This site on serine acetyltransferase asks a binder to cover a small, partly nonpolar patch of strands while accommodating the acidic and basic side chains on the loops around it. The binder is a nanobody, numbered sequentially along its chain rather than by an antibody scheme. All structures and changes in binding described here are computed, not measured at the bench.

Target sequence: MKLFGAEIPTSVPVGEGFELAHGGFGVVVHSKSQIGKRVKIYPGVTLGRADIYRPASESRFEGIVIEDDVILAPGAKVLCKEGVLMVRRGTVVGANAVLLESTGENEIWAGMPARCVGKRE

Starting nanobody: DVQLQASGGGSVQAGGSLRLSCVASQNISRFFSLGWYRQVPGSQRERVALIVNENIEYAGSVEGRFTISRDNAKNSIYLQMNNLKPEDSAVYYCRAVGSGKYWGQGTQVTVSS

Structure prediction before any mutation:
Amino acid sequence: MKLFGAEIPTSVPVGEGFELAHGGFGVVVHSKSQIGKRVKIYPGVTLGRADIYRPASESRFEGIVIEDDVILAPGAKVLCKEGVLMVRRGTVVGANAVLLESTGENEIWAGMPARCVGKRE
Amino acid sequence: DVQLQASGGGSVQAGGSLRLSCVASQNISRFFSLGWYRQVPGSQRERVALIVNENIEYAGSVEGRFTISRDNAKNSIYLQMNNLKPEDSAVYYCRAVGSGKYWGQGTQVTVSS
């Protein structure tokens, strides 16, 4: 029994094969997000603004795109200050990583702030 | 490669209206976001109106006066500008975001008092 579920606005496009591991407990997704095919999101993941100290009328945040085959490990925070942050196809964002910038394809990102630490496969 | 062609600018008196159009070379239904930006000389380009998914947002200075819309069949986005003010004078640019970030050429809007 979970006390909180995931918060994913119905306006967020979600691709075929999307998996919300363990029911997505603690997952929060900003309405300006897009989730690709076969994405897997673990509990505690946040897709959100990095500029939360600004009123929405002054924010330069424009969105977050999670491309196909991305894995967002438990507790990963994808935080965008301005423009559009892209997590490119096949990339893994590690557990509790704080991702503040767009990635390349098939990369592995870890740490706080996250850095690319390798390639997938 | 995506090409964006903006048009519809011109000169009008304060209180007047203009309609900007932007035609894309590719199917606009595939883009994550579509929008209009403007720039006056010496300033940074600023967001005017944005469509992200099904959400539409406006800069506070234009809300209630400007309307962004799109026509997927014509691969076009529009900006209807009503009750224009001299401070709306700028070069207006359309933008699309998908796999990359694409800008149209500007179209000048001049509003005289």
């Amino acid at each position: 029994m979970k006390l909180f579920g995931a918060e994913i606005p119905t306006s967020v496009p979600v691709g075929e094969g999307f998996e919300l591991a363990h029911g997505g407990f603690g997952v929060v997704v900003h309405s300006k997000s897009q989730i690709g095919k076969r994405v897997k999101i673990y509990p505690g993941v946040t897709l959100g603004r990095a500029d939360i100290y600004r009123p929405a009328s002054e924010s330069r945040f424009e969105g977050i795109v999670i491309e196909d085959d991305v894995i967002l490990a438990p507790g990963a925070k994808v935080l965008c200050k301005e423009g559009v942050l892209m997590v490119r196809r096949g990339t893994v964002v590690g557990a509790n990583a704080v991702l503040l910038e767009s990635t390349g394809e098939n990369e592995i990102w870890a740490g706080m702030p996250a850095r690319c630490v390798g390639k997938r496969e | 490669d995506v090409q964006l062609q903006a048009s519809g600018g011109g000169s009008v008196q304060a209180g007047g209206s203009l309609r900007l159009s932007c035609v894309a070379s590719q199917n606009i239904s595939r883009f994550f976001s579509l929008g209009w930006y403007r720039q006056v000389p010496g300033s940074q380009r600023e967001r005017v109106a944005l469509i992200v998914n099904e959400n539409i947002e406006y800069a506070g200075s234009v809300e209630g006066r400007f309307t962004i819309s799109r026509d997927n069949a014509k691969n076009s986005i529009y900006l209807q500008m009503n009750n224009l003010k001299p401070e709306d004078s700028a070069v207006y640019y359309c933008r699309a975001v998908g796999s990359g970030k694409y800008w149209g050429q500007g179209t000048q809007v001049t509003v005289s008092s």

At the start, binder F32 in CDR1 lies against target K32, S33, Q34, G63, V65 and V84. CDR2 meets the region around target K32, while binder Y37, L50 and R95 gather around target E62. This design is the current lead, and each variant is built on and compared with the lead of the moment.

In simulations of the complex, the N53D, G98L variant binds far less favorably than the current lead. Binder N53 in CDR2 rests on target P13 and hydrogen-bonds to the backbone of S31 and S33, while G98 in CDR3 only grazes target M86. No reliable pose emerges. Aspartate lacks the amide's hydrogen-bond donor, a possible cause, though leucine's bulk may also matter.

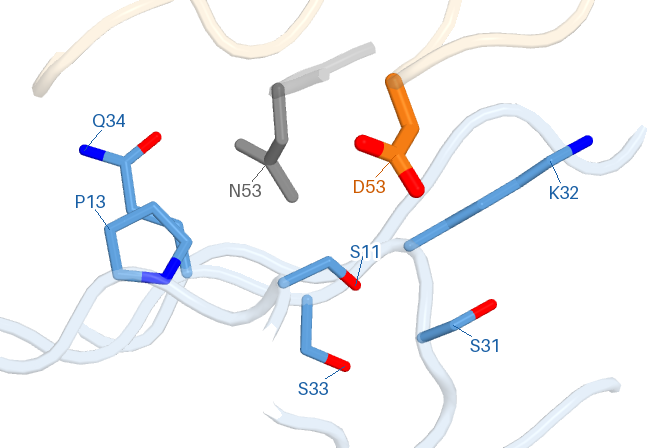
N53D near target P13, S31 and S33, with the old side chain gray, the new one orange and target residues blue. Throughout, dashed lines are the polar contacts of just the one model drawn; some don't hold up in repeat predictions, and the text doesn't count them.

The F32L, G98P change is predicted to hurt binding badly, leaving the complex unresolved. Leucine offers the target strands less surface than phenylalanine, and proline restricts a CDR3 backbone that glycine leaves flexible. The two effects cannot be separated here.

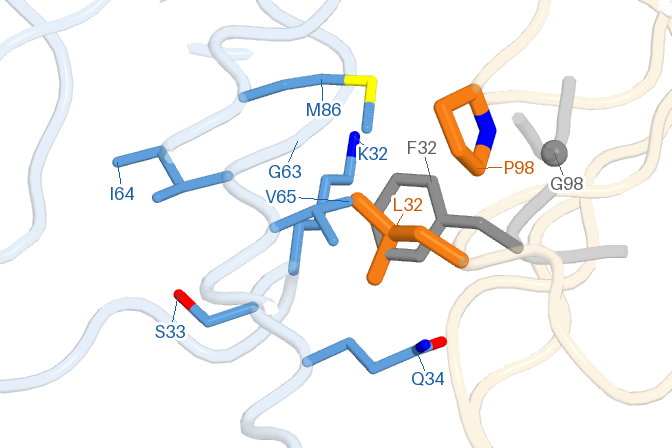
F32L and G98P with target K32, Q34, V65 and M86.

Following G98I and S99W, predicted binding is sharply reduced. Binder S99 hydrogen-bonds through its backbone to target R88, but the variant has no dependable placement. Adjacent bulky, nonpolar side chains may fit poorly at this charged edge.

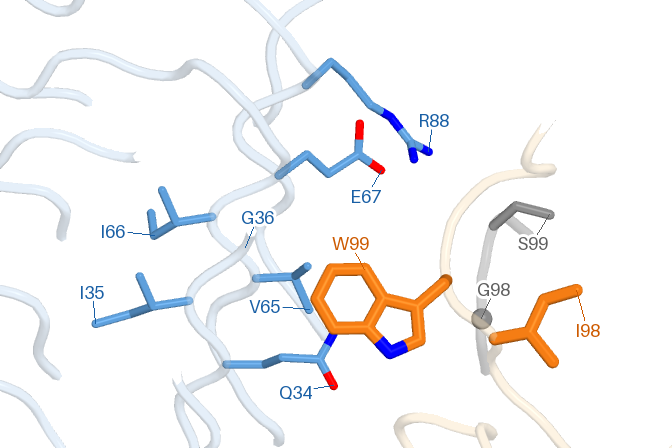
S99W and G98I, overlaid on the earlier pose, near target V65, E67 and R88.

The N55T, R95N variant binds much less favorably in simulation and finds no convincing pose. Binder N55 only brushes target S11 and S31, whereas R95 in CDR3 forms a salt bridge with target E62. Short, neutral asparagine cannot replace that charge pair, which is the likelier cause.

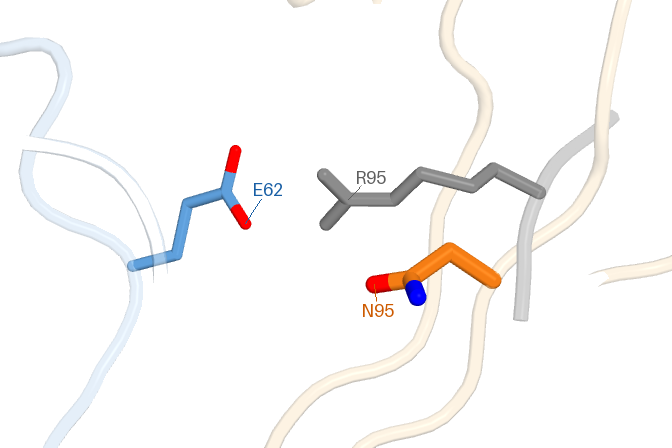
R95N beside target E62.

The F32V, L50D change is expected to hurt binding severely, and its geometry is uncertain. Valine covers much less of the strands than the ring does. Binder L50 leans on target E62, so aspartate there would probably bring like charges together.

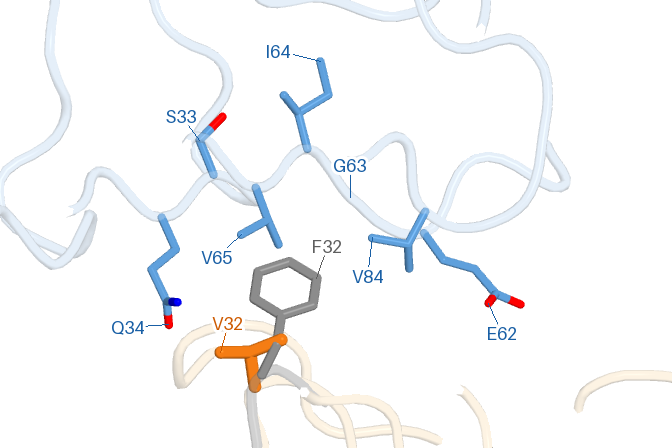
F32V, overlaid on the earlier pose, near target Q34, G63, V65 and V84.

With G98K and S99R, predicted binding is enhanced. Binder R99 keeps the backbone hydrogen bond to target R88 and adds salt bridges to target E67 and E105, while K98 skims target M86 as glycine did. The new charge pairs plausibly outweigh both the nearby positive charge of R88 and the loss of binder V97's packing on target V84. Both replacements enter the current lead.

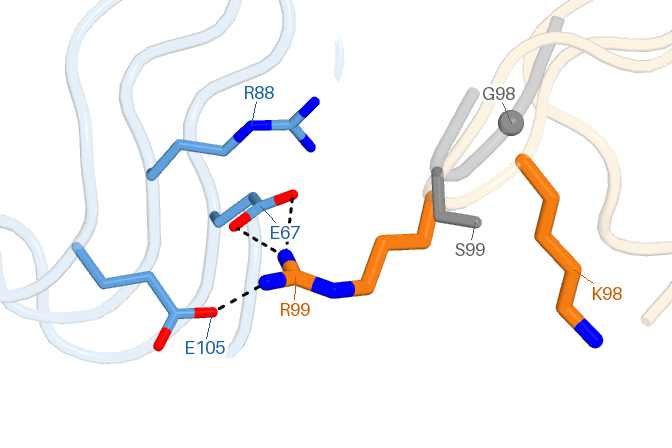
S99R and G98K with target E67, R88 and E105.

In the modelled complex, the E54V, E57L variant binds far less favorably than the current lead, with no settled pose. In CDR2, E54 rests on target S11, and E57 packs against and ion-pairs with target K32. Leucine could supply packing but cannot balance the lysine's charge, which may explain the loss.

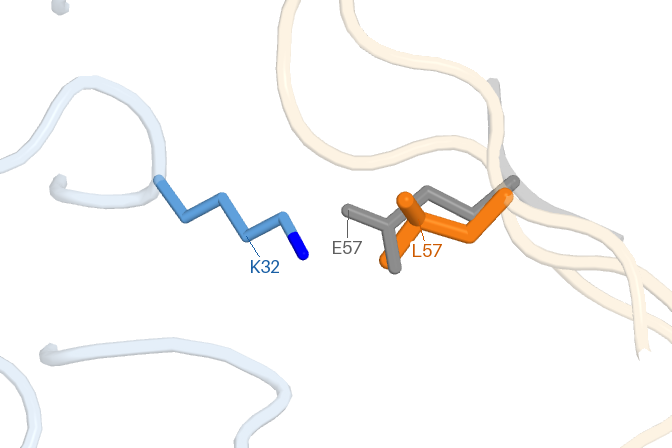
E57L beside target K32.

The N53G, R99G change greatly hurts predicted binding. It removes both the binder asparagine that meets the target backbone and the arginine that reaches target E67 and E105. Glycine may also loosen both loops, and no trustworthy pose remains.

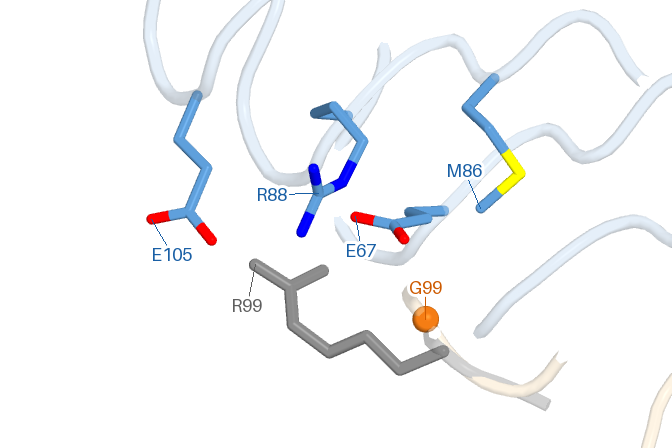
R99G with target E67, M86, R88 and E105.

Following F32L and R99S, computed binding is essentially unaltered. Binder L32 still covers target Q34, G63, V65 and V84 but gives up K32 and S33; binder S99 keeps only the backbone bond to target R88. Binder F31 gains a backbone hydrogen bond to target Q34, and binder S33 engages target E62 as binder Y37 lets go. This rearrangement may offset the losses, so neither F32 nor R99 is indispensable. The current lead stays.

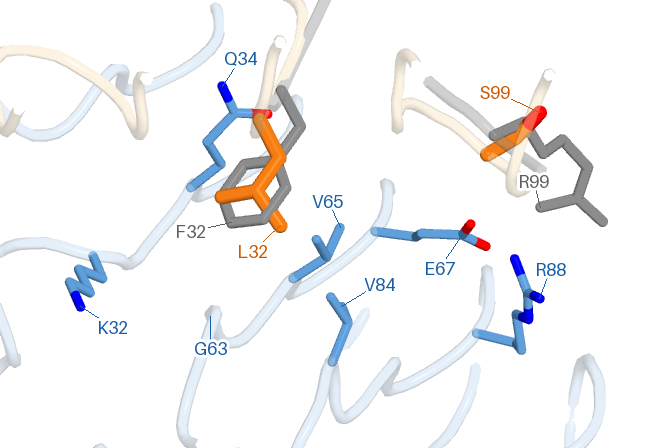
F32L and R99S with target Q34, V65, E67, V84 and R88.

Simulation has the V52W, R99F variant binding much less favorably, without a credible pose. Binder V52 sits against target K32, where tryptophan may be too large, and phenylalanine cannot pair with the target glutamates as R99 does.

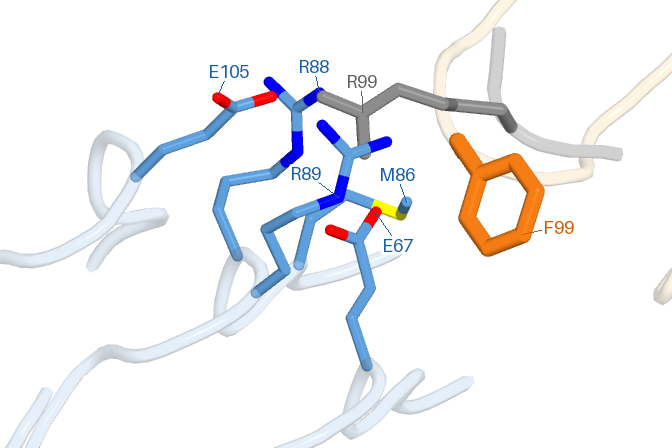
R99F among target E67, R88, R89 and E105.

The I28L, E57D change is predicted to help binding. Binder position 28 in CDR1 makes no lasting target contact with either residue. The shorter D57 keeps the salt bridge to target K32 but stops packing on it, while binder N55 now packs there and hydrogen-bonds to target S31. Binder R47 loses its bonds to target S59 and E62. A closer CDR2 fit may explain the gain, though neither replacement is tested alone. Both are carried forward.

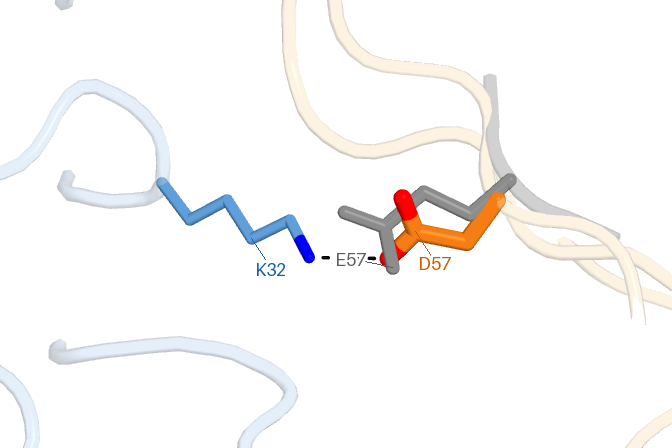
E57D beside target K32.

After R95K and G100T, predicted binding is enhanced. Binder K95 preserves the salt bridge to target E62, and position 100 stays clear of the target. Framework R47 gains hydrogen bonds to the backbone of target S59 and F61 and packs on E62, so the benefit may be indirect. This variant becomes the current lead.

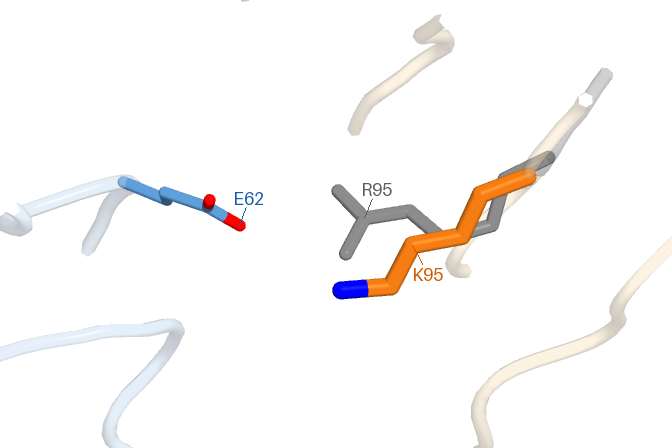
R95K beside target E62.

In simulations, the D57S, R99N variant binds far less favorably than the current lead. Binder S57 hardly reaches target K32, and N99 retains only the backbone bond to target R88. Losing salt bridges at both ends of the interface probably accounts for the drop.

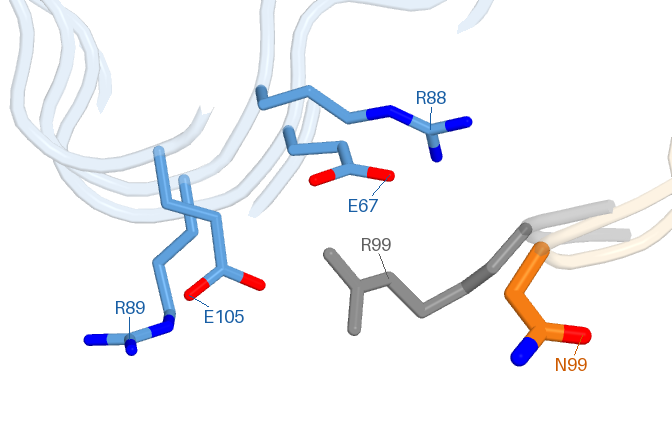
R99N with target E67, R88, R89 and E105.

The V97A, R99A change strongly hurts computed binding. Binder position 97 loses its light touch on target M86. A99 merely grazes target E67 and M86, with neither the salt bridges nor the backbone bond of R99, which looks like the greater loss.

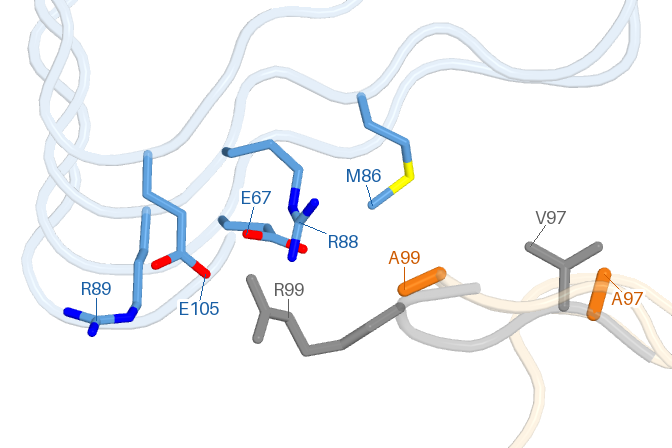
R99A and V97A with target E67, M86, R88 and E105.

Following V97M and K98V, modelled binding is greatly reduced and the pose becomes uncertain. Both original binder residues only skim target M86, so their contacts do not explain this. A changed CDR3 shape is one possibility.

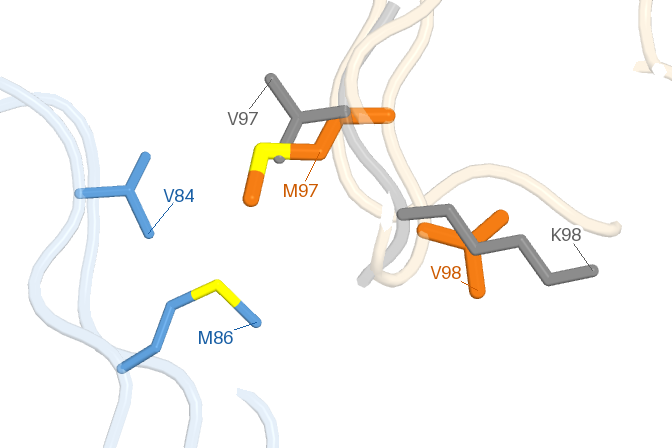
V97M and K98V near target V84 and M86.

The F32E, N53D variant is predicted to bind much less favorably and has no reliable placement. Glutamate would put a charge against target V65 and V84 where the ring lay, and aspartate again removes the donor from binder position 53. Either could be costly.

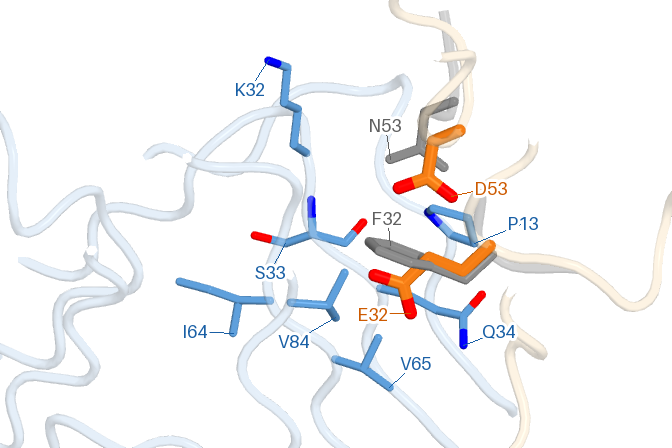
F32E and N53D, overlaid on the earlier pose, near target P13, S33, V65 and V84.

The F32L, R99L change is expected to hurt binding heavily, leaving no clear pose. Leucine at binder position 32 was tolerated alongside S99, so suspicion falls on a nonpolar residue at 99 facing the target's charges, although the lead has also changed since then.

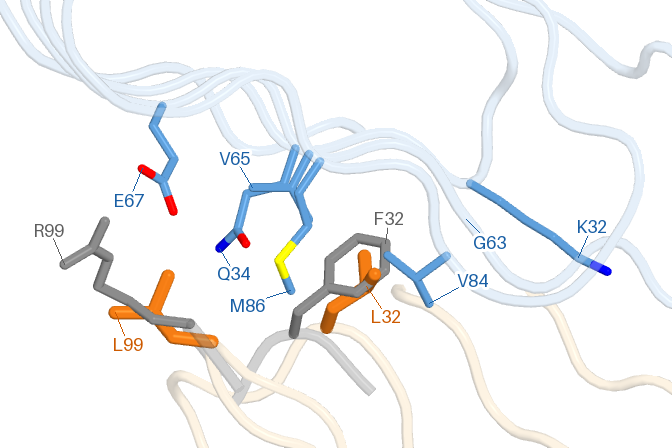
F32L and R99L with target Q34, V65, E67, V84 and M86.

With D57E and R99Q, predicted binding is steeply reduced. Binder E57 keeps the salt bridge to target K32 and packs on it again, but binder N55 loses its hold on target S31 and K32. Binder F32 slips off target S33, and binder R47 comes near the like-charged K32. Q99 keeps the backbone bond to target R88 without the salt bridges. Both replacements may contribute.

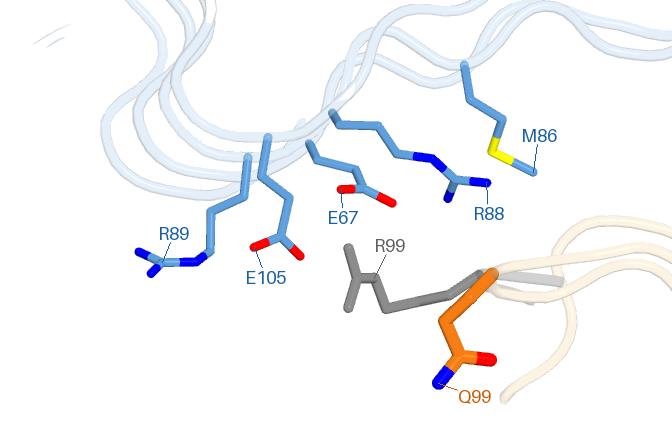
R99Q with target E67, R88, R89 and E105.

In the simulated complex, the N53V, E54W variant binds far less favorably than the current lead, with no dependable pose. Valine lacks the polar amide that binder N53 presents to the target backbone, and tryptophan may crowd target S11, against which binder E54 rests.

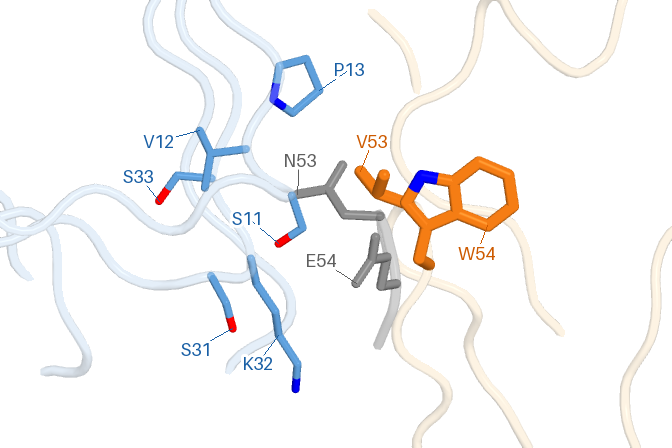
N53V and E54W, overlaid on the earlier pose, near target S11, P13, S31 and S33.

The best design overall carries I28L, E57D, R95K, G98K, S99R and G100T. It is predicted to bind far better than the starting nanobody, and its interface is modelled with confidence.

Final nanobody: DVQLQASGGGSVQAGGSLRLSCVASQNLSRFFSLGWYRQVPGSQRERVALIVNENIDYAGSVEGRFTISRDNAKNSIYLQMNNLKPEDSAVYYCKAVKRTKYWGQGTQVTVSS

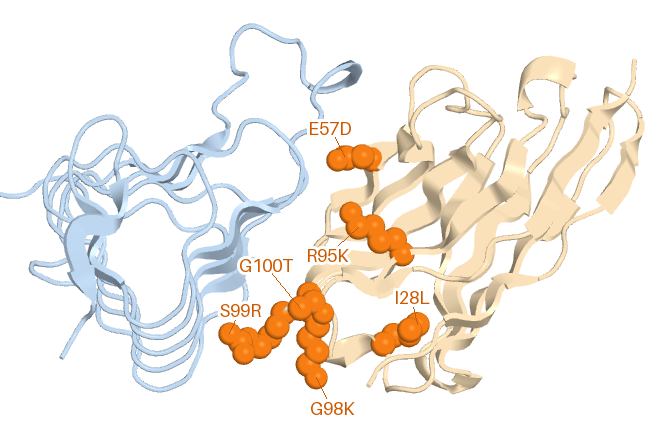
The final complex, with the target pale blue, the binder pale orange and side chains that differ from the start as orange spheres.

For this target, the predictions favor a nonpolar anchor surrounded by matched charges. Binder position 32 needs a sizeable hydrophobic side chain over target V65 and V84: phenylalanine, or leucine in one setting. CDR2 does best with N53 bonding to the backbone of target S31 and S33, and with an acid at 57 facing target K32, where aspartate accompanies extra contacts from binder N55. Target E62 calls for a base at binder position 95, supported by Y37, R47 and L50. Arginine is favored at binder position 99, reaching target E67 and E105, although serine can serve.

The predictions argue against neutralizing binder positions 57 or 95, replacing N53, putting acids at 32 or 50, crowding CDR2 with tryptophan, and placing nonpolar side chains at 98 or 99. Every variant contains paired replacements, so these preferences for individual positions remain inferences.